A nanobody against an ASCH domain-containing protein

The target was an ASCH domain-containing protein from Herbaspirillum.

Target sequence: MSILVLNLKRIYFDSIRIGTKGEEYRLCTPYWQKRLAGRDYDAIEIRLGYPANHELEKIMLFAWHGYRRTKLTHPHFGPEEVEVYAIDLSERLS

Starting nanobody, numbered sequentially along its chain: QVQLVESGGGSVQAGGSLRLSCAASGTLSSGATMGWFRQAPGKEREGVAALTRLSGYTYYADSVKGRFTVSLDNAKNTVYLQMNSLKPEDTALYYCAADDDEPVFLLLQGLYDYWGQGTQVTVSA

Predicted structure:
């Protein structure tokens, strides 16, 4: 069983938990390319920060549906586009 | 809690070099990002350089590319900014910043949770 573990800040974790955020972004770097390209994970584990094992309310499990490559901008802080992997979080398992 | 303490600031003539250090006390996550920002008098604070711990990615503002190098010593929880070929326009208060996550917009100051108090760099003509 292979699990992709992603650690998130509270604001992003909460947005995913309530359903307003359906993807998680990572920079297109060699590190993330190795972790994502050609991989067939069994699930994604979304963690609020770095919880202890017994802090189950800080952990969500999602089905792995792959990722897409896209570009993001931030209208308030600059025009520069950033290339990211957008990891699909459309199907929560637990 | 993370506290950041900058050091290494000072006065140099144009063309000189300085190396800034930022020691982090406390525990930063393995996925942390560390960055340098600067603010000249009367100007908005701007991003200078950032380094991601997990992916090893570095990013630089165009104004400092080729002159400044950011690096990390994981054993000491210390990030460095090597500043070469300094210009008078590099004169500013330099802040170290850190975040427990890897933001996709590395030079956006609003995405950093921890900040140092700054170290002054003055470059004279």
């Amino acid at each position: 069983m292979s699990i992709l573990v992603l650690n998130l800040k509270r604001i992003y974790f909460d947005s995913i938990r309530i359903g307003t955020k359906g993807e998680e972004y990572r920079l297109c770097t060699p590190y993330w390319q190795k972790r994502l390209a050609g991989r067939d994970y069994d699930a994604i584990e979304i963690r609020l920060g770095y919880p202890a094992n017994h802090e189950l309310e800080k952990i969500m499990l999602f089905a792995w549906h792959g990722y897409r490559r896209t570009k993001l901008t931030h209208p308030h802080f600059g025009p520069e586009e950033v290339e990211v992997y957008a990891i699909d979080l459309s199907e929560r398992l637990s | 809690q993370v506290q950041l303490v900058e050091s290494g600031g000072g006065s140099v003539q144009a063309g000189g070099s300085l190396r800034l250090s930022c020691a982090a006390s406390g525990t930063l996550s393995s996925g942390a990002t560390m960055g340098w920002f600067r603010q000249a008098p009367g100007k908005e604070r701007e991003g200078v350089a950032a380094l991601t711990r997990l992916s090893g990615y570095t990013y630089y503002a165009d104004s400092v590319k080729g002159r400044f190098t950011v690096s990390l010593d994981n054993a000491k929880n210390t990030v460095y900014l090597q500043m070469n070929s300094l210009k008078p326009e590099d004169t500013a208060l330099y802040y170290c910043a850190a975040d427990d996550d890897e933001p996709v917009f590395l030079l956006l100051q609003g995405l950093y949770d921890y900040w140092g108090q700054g170290t002054q760099v003055t470059v004279s003509a």

Nothing here was measured in a laboratory: the structures and all effects on binding were computed.

1. The first trial, L54→F/L111→F, was predicted to weaken binding, so the starting design remained the reference. The binder's L54, in CDR2, had rested against target Y31, while the backbone of L111, in CDR3, had hydrogen-bonded to target K9. The variant could not be placed reliably on the target. Either ring may have been too bulky, but their effects were not separated.

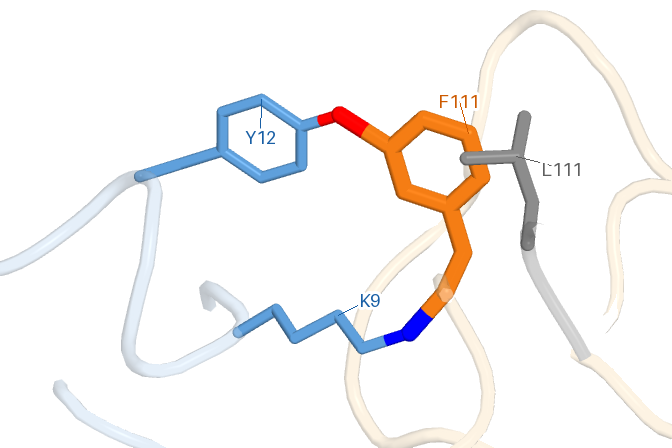
L111→F beside target K9 and Y12, with the old side chain gray, the new one orange and target residues blue. Dashes in these pictures mark polar contacts in a single prediction; only those that persist from model to model count as bonds in the text.

2. With F105→N, the nanobody was expected to be a weaker binder than the reference. This CDR3 phenylalanine had lain against target L72, T73, H74 and V82, and no dependable binding mode emerged without it. A small polar amide was probably a poor cover for that partly hydrophobic patch.

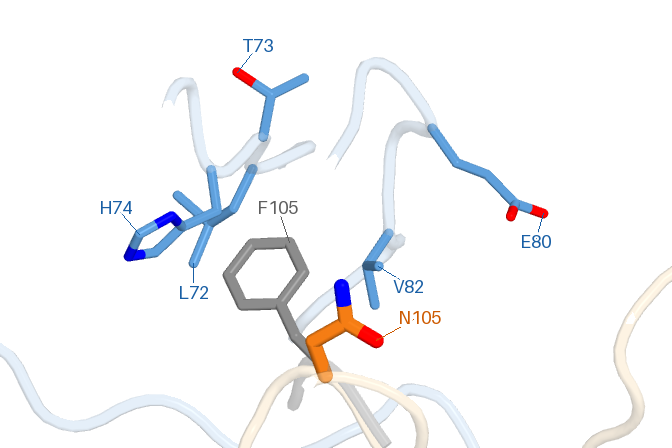
F105→N, laid onto the earlier design's pose, with target L72, T73, H74, E80 and V82.

3. F105→M was also predicted to weaken binding, and F105 stayed. Methionine kept the position hydrophobic, yet the arrangement of the complex was uncertain. Together with the asparagine result, this suggested that the patch around target L72 and H74 favored a broad, rigid ring over hydrophobicity alone.

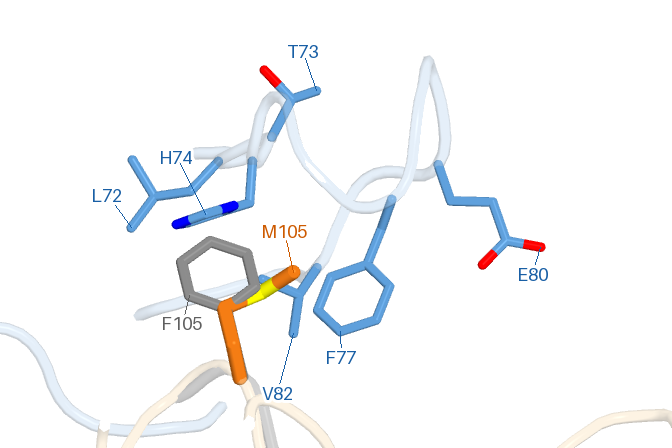
F105→M with target L72, T73, H74, F77, E80 and V82.

4. The CDR3 pair E102→L/L106→Y gave what was expected to be a weaker binder and was dropped. Both original residues had contacted target L27, and E102 had hydrogen-bonded to target W32. A leucine side chain cannot accept that bond, and tyrosine may have crowded the site, but without a reliable structure neither edit could be singled out.

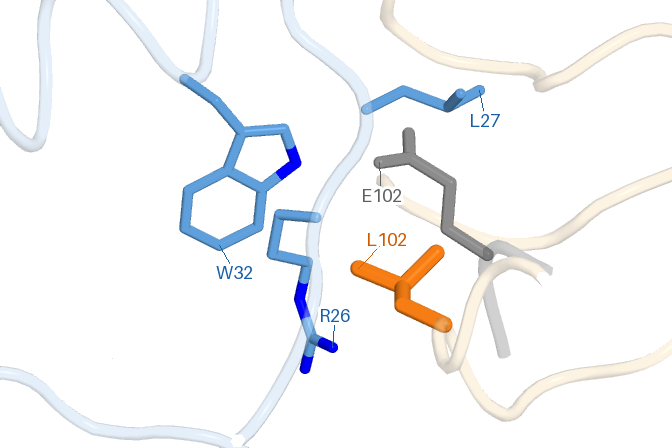
E102→L with target R26, L27 and W32.

5. In CDR1, G31→I was predicted to weaken binding, so glycine was retained. Its backbone had hydrogen-bonded to target Y50, whereas the variant found no convincing placement. A branched side chain may have disturbed the loop shape or close approach that glycine allowed.

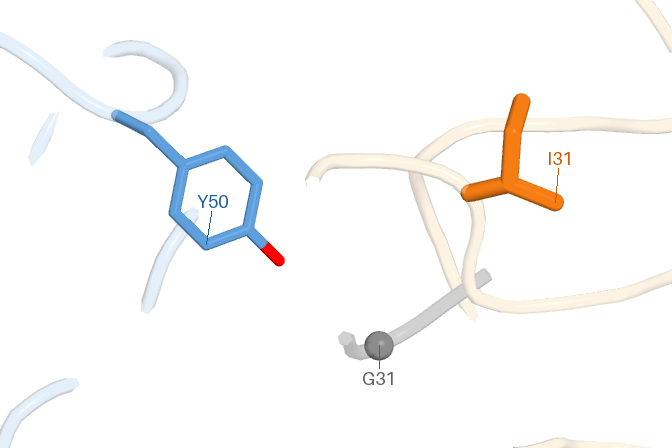
G31→I, laid onto the earlier design's pose, with target Y50.

6. L111→K left predicted binding about the same and was not kept. The backbone hydrogen bond to target K9 gave way to a hydrogen bond with target Y12. Elsewhere, binder S55 gained a hydrogen bond to target T29 and lost its packing against target Y31. These exchanges may have roughly cancelled.

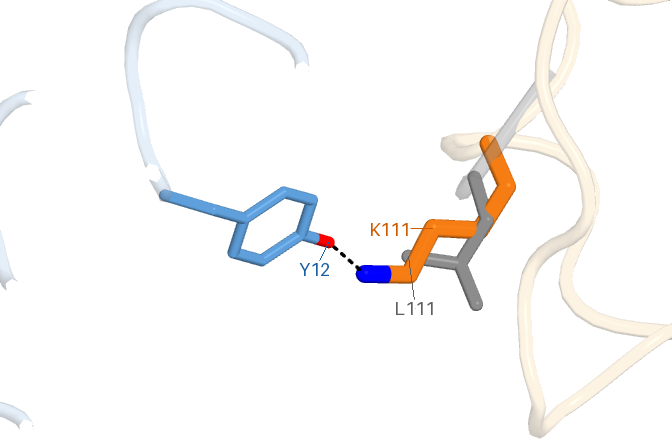
L111→K with target Y12.

7. D101→F, in CDR3, was predicted to strengthen binding greatly, and this design became the reference. Aspartate had packed only against target K9, while phenylalanine reached target N7, L8, K9, G49 and Y50. The ring apparently filled a space between two stretches of the target, where lysine's hydrocarbon stem and tyrosine's ring could offer nonpolar surface. In CDR2, L54 gained contact with target W32, and S55 gained hydrogen bonds to target T29 and W32, although binder V104 lost contact with target Y25.

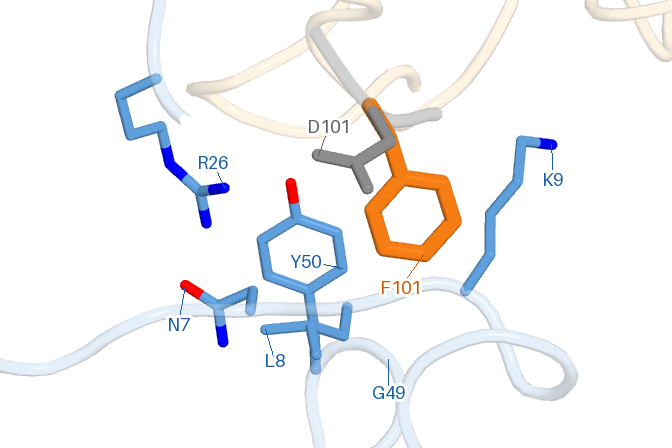
D101→F with target N7, L8, K9, R26, G49 and Y50.

8. Adding A32→F in CDR1 produced a design expected to be a stronger binder, which took over as the reference. Neither residue made steady contact with the target. Binder V104 regained its packing against target Y25, and binder S29 lost its hydrogen bond to target Y50. The contacts did not explain the gain, though the ring might have supported the binding loops indirectly.

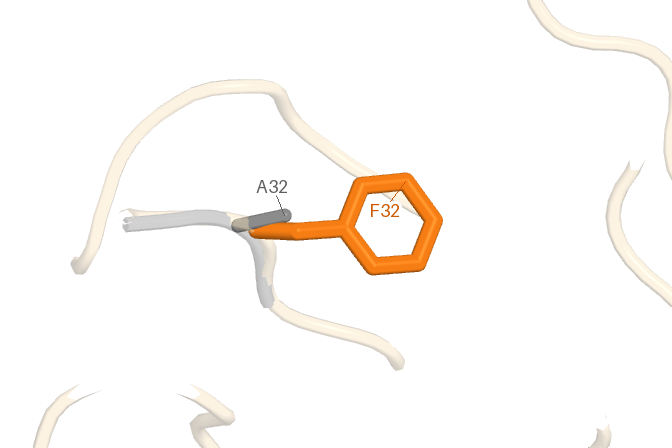
A32→F, with no target residue close enough to be drawn.

9. Y57→D/L108→A was predicted to weaken binding and was set aside. Position 57, in CDR2, still touched target T29. In CDR3, L108 had lain against target H74 and H76, whereas alanine met target F77 instead. Binder S55 also lost its hydrogen bond to target W32. Two smaller side chains probably buried less surface, but each edit's share remained unknown.

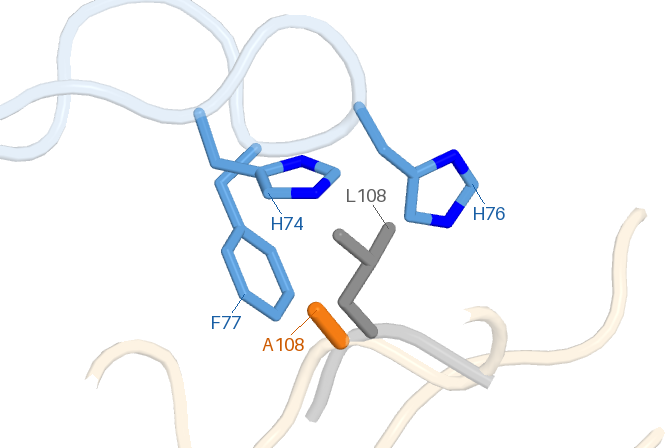
L108→A with target H74, H76 and F77.

10. Predicted binding was essentially unchanged by Y57→H, and the reference kept its tyrosine. Histidine sat against target T29 just as tyrosine had, suggesting that either ring could serve this contact.

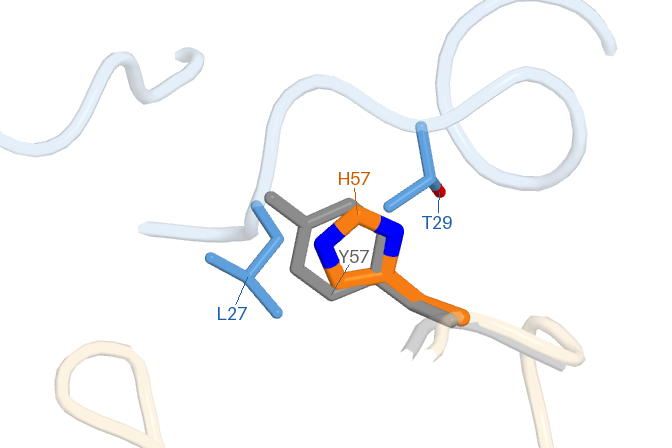
Y57→H with target L27 and T29.

11. S30→I/D100→M made little difference to predicted binding and was not carried forward. In CDR1, isoleucine packed against target Y50, which serine had only grazed. In CDR3, position 100 kept its hydrogen bond to the same tyrosine, presumably because that bond used the backbone. The extra packing brought no evident net benefit.

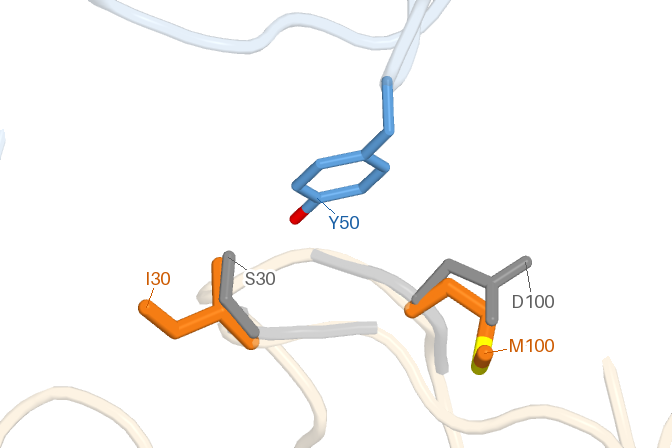
S30→I/D100→M with target Y50.

12. The S30→R variant was expected to bind about as well as the reference, which stayed in place. Where serine had brushed target Y50, arginine hydrogen-bonded to target Y31 but also came close to target R35. Repulsion between the two positive charges may have offset the new bond.

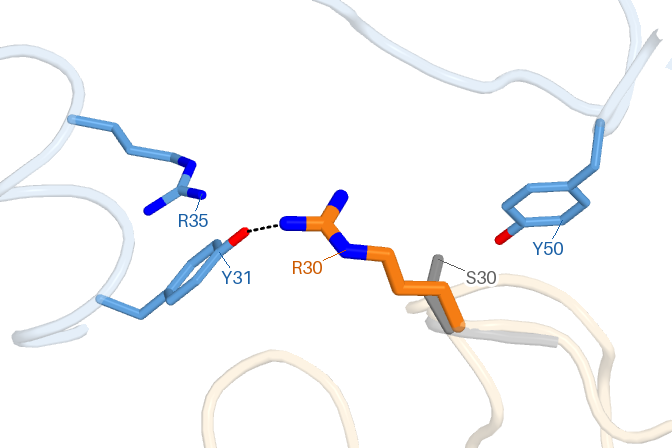
S30→R with target Y31, R35 and Y50.

13. In CDR2, Y59→F was predicted to be roughly neutral and was not adopted. Removing the hydroxyl eliminated a hydrogen bond to target E80, leaving a ring in marginal contact with target F77. That bond seemed to contribute little, perhaps because water could replace it.

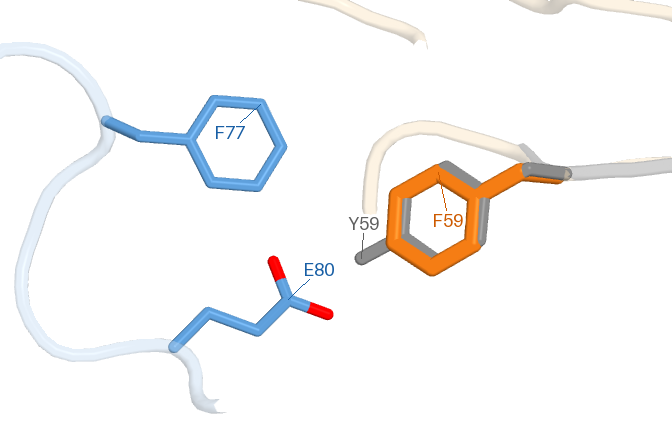
Y59→F with target F77 and E80.

14. The CDR3 edits F101→E/P103→F were predicted to weaken binding greatly and were discarded. Glutamate hydrogen-bonded to the backbone of target K9 and still touched K9 and Y50, but lost target N7, L8 and G49. F103 leaned on target K9, whereas proline had skimmed target L27. Binder S55 lost both hydrogen bonds, and binder L106 lost contact with target L27. New contacts with target E80, packing by binder Y59 and a salt bridge from binder K65, did not compensate. The result fitted a preference for a ring over an acid at 101, although removing proline may also have reshaped the loop.

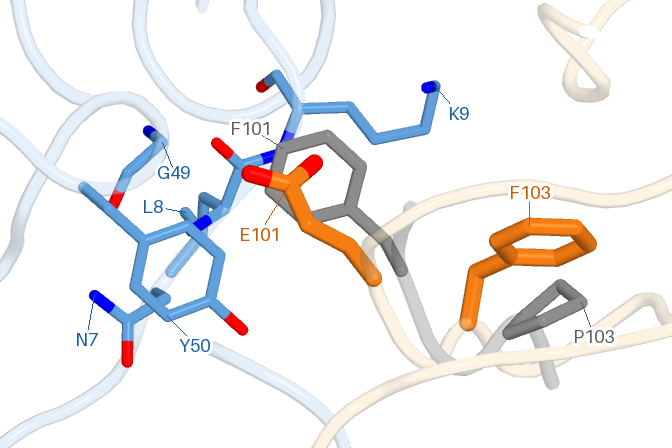
F101→E/P103→F with target N7, L8, K9, G49 and Y50.

15. With D113→L in CDR3, predicted binding hardly moved, and the reference stood. D113 had formed a salt bridge with target K9 in the starting design, but only a glancing contact remained in the reference. Leucine made no lasting contact, so there was probably little either to lose or to gain.

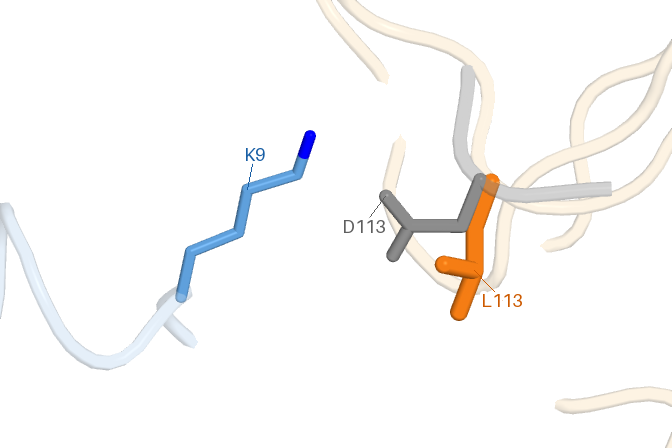
D113→L with target K9.

16. V104→I/L111→E, both in CDR3, was predicted to strengthen binding, and both edits were kept. Valine had contacted target Y25, L27 and V84; isoleucine, one carbon larger, added R26 and V82 on the same target strands. E111 preserved the backbone hydrogen bond to target K9, while binder S55 lost its bond to target W32. Fuller packing at 104 was a plausible cause. A negative charge near target K9 might also have helped, but E111 formed no salt bridge, and neither edit was tried alone.

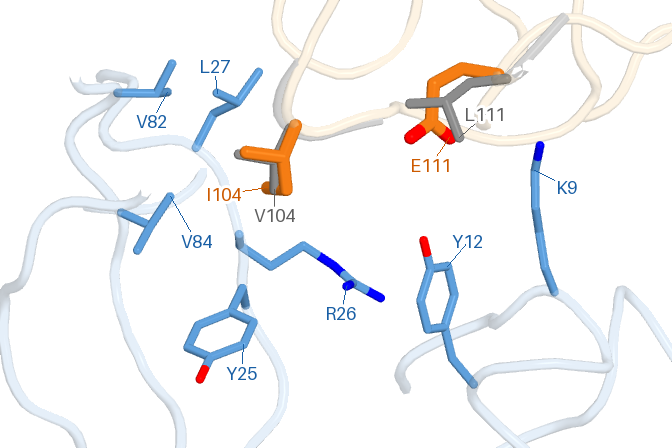
V104→I/L111→E with target K9, Y12, Y25, R26, L27, V82 and V84.

The best design overall carried A32→F/D101→F/V104→I/L111→E. Its interface was modelled with confidence, and it was expected to be a far stronger binder than the starting nanobody.

Final sequence: QVQLVESGGGSVQAGGSLRLSCAASGTLSSGFTMGWFRQAPGKEREGVAALTRLSGYTYYADSVKGRFTVSLDNAKNTVYLQMNSLKPEDTALYYCAADDFEPIFLLLQGEYDYWGQGTQVTVSA

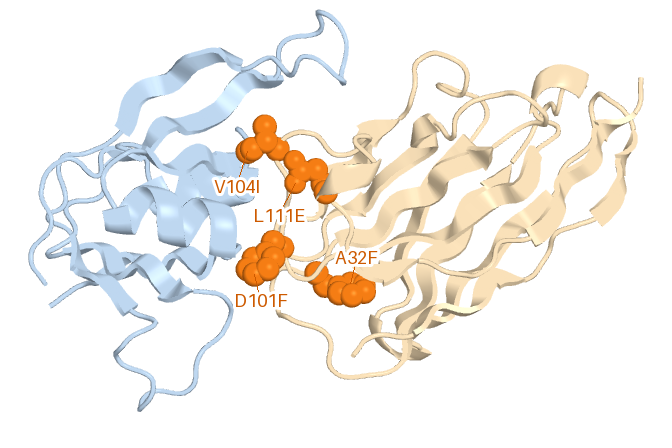
The whole final complex, with the target pale blue, the binder pale orange and side chains that differ from the start as orange spheres.

The predictions favored an interface carried mainly by CDR3: an aromatic ring at 101 against target N7 to K9, G49 and Y50, and another at 105 against target L72 to H74 and V82. They also favored a branched hydrophobic isoleucine at 104 on the target's strands, together with glutamate at 111. In CDR1, they preferred glycine at 31 beside target Y50 and phenylalanine at 32, despite its lack of steady target contact. Binder positions 30, 59, 100 and 113 tolerated the substitutions tried, and 57 accepted another ring.

The predictions argued against replacing the binder's ring at 105 or adding bulk at 31. Less certainly, because the edits came in pairs, they disfavored an acid at 101 with loss of P103, shrinking 57 and 108, putting rings at 54 and 111, and removing the hydrogen-bond acceptor at 102 while enlarging 106.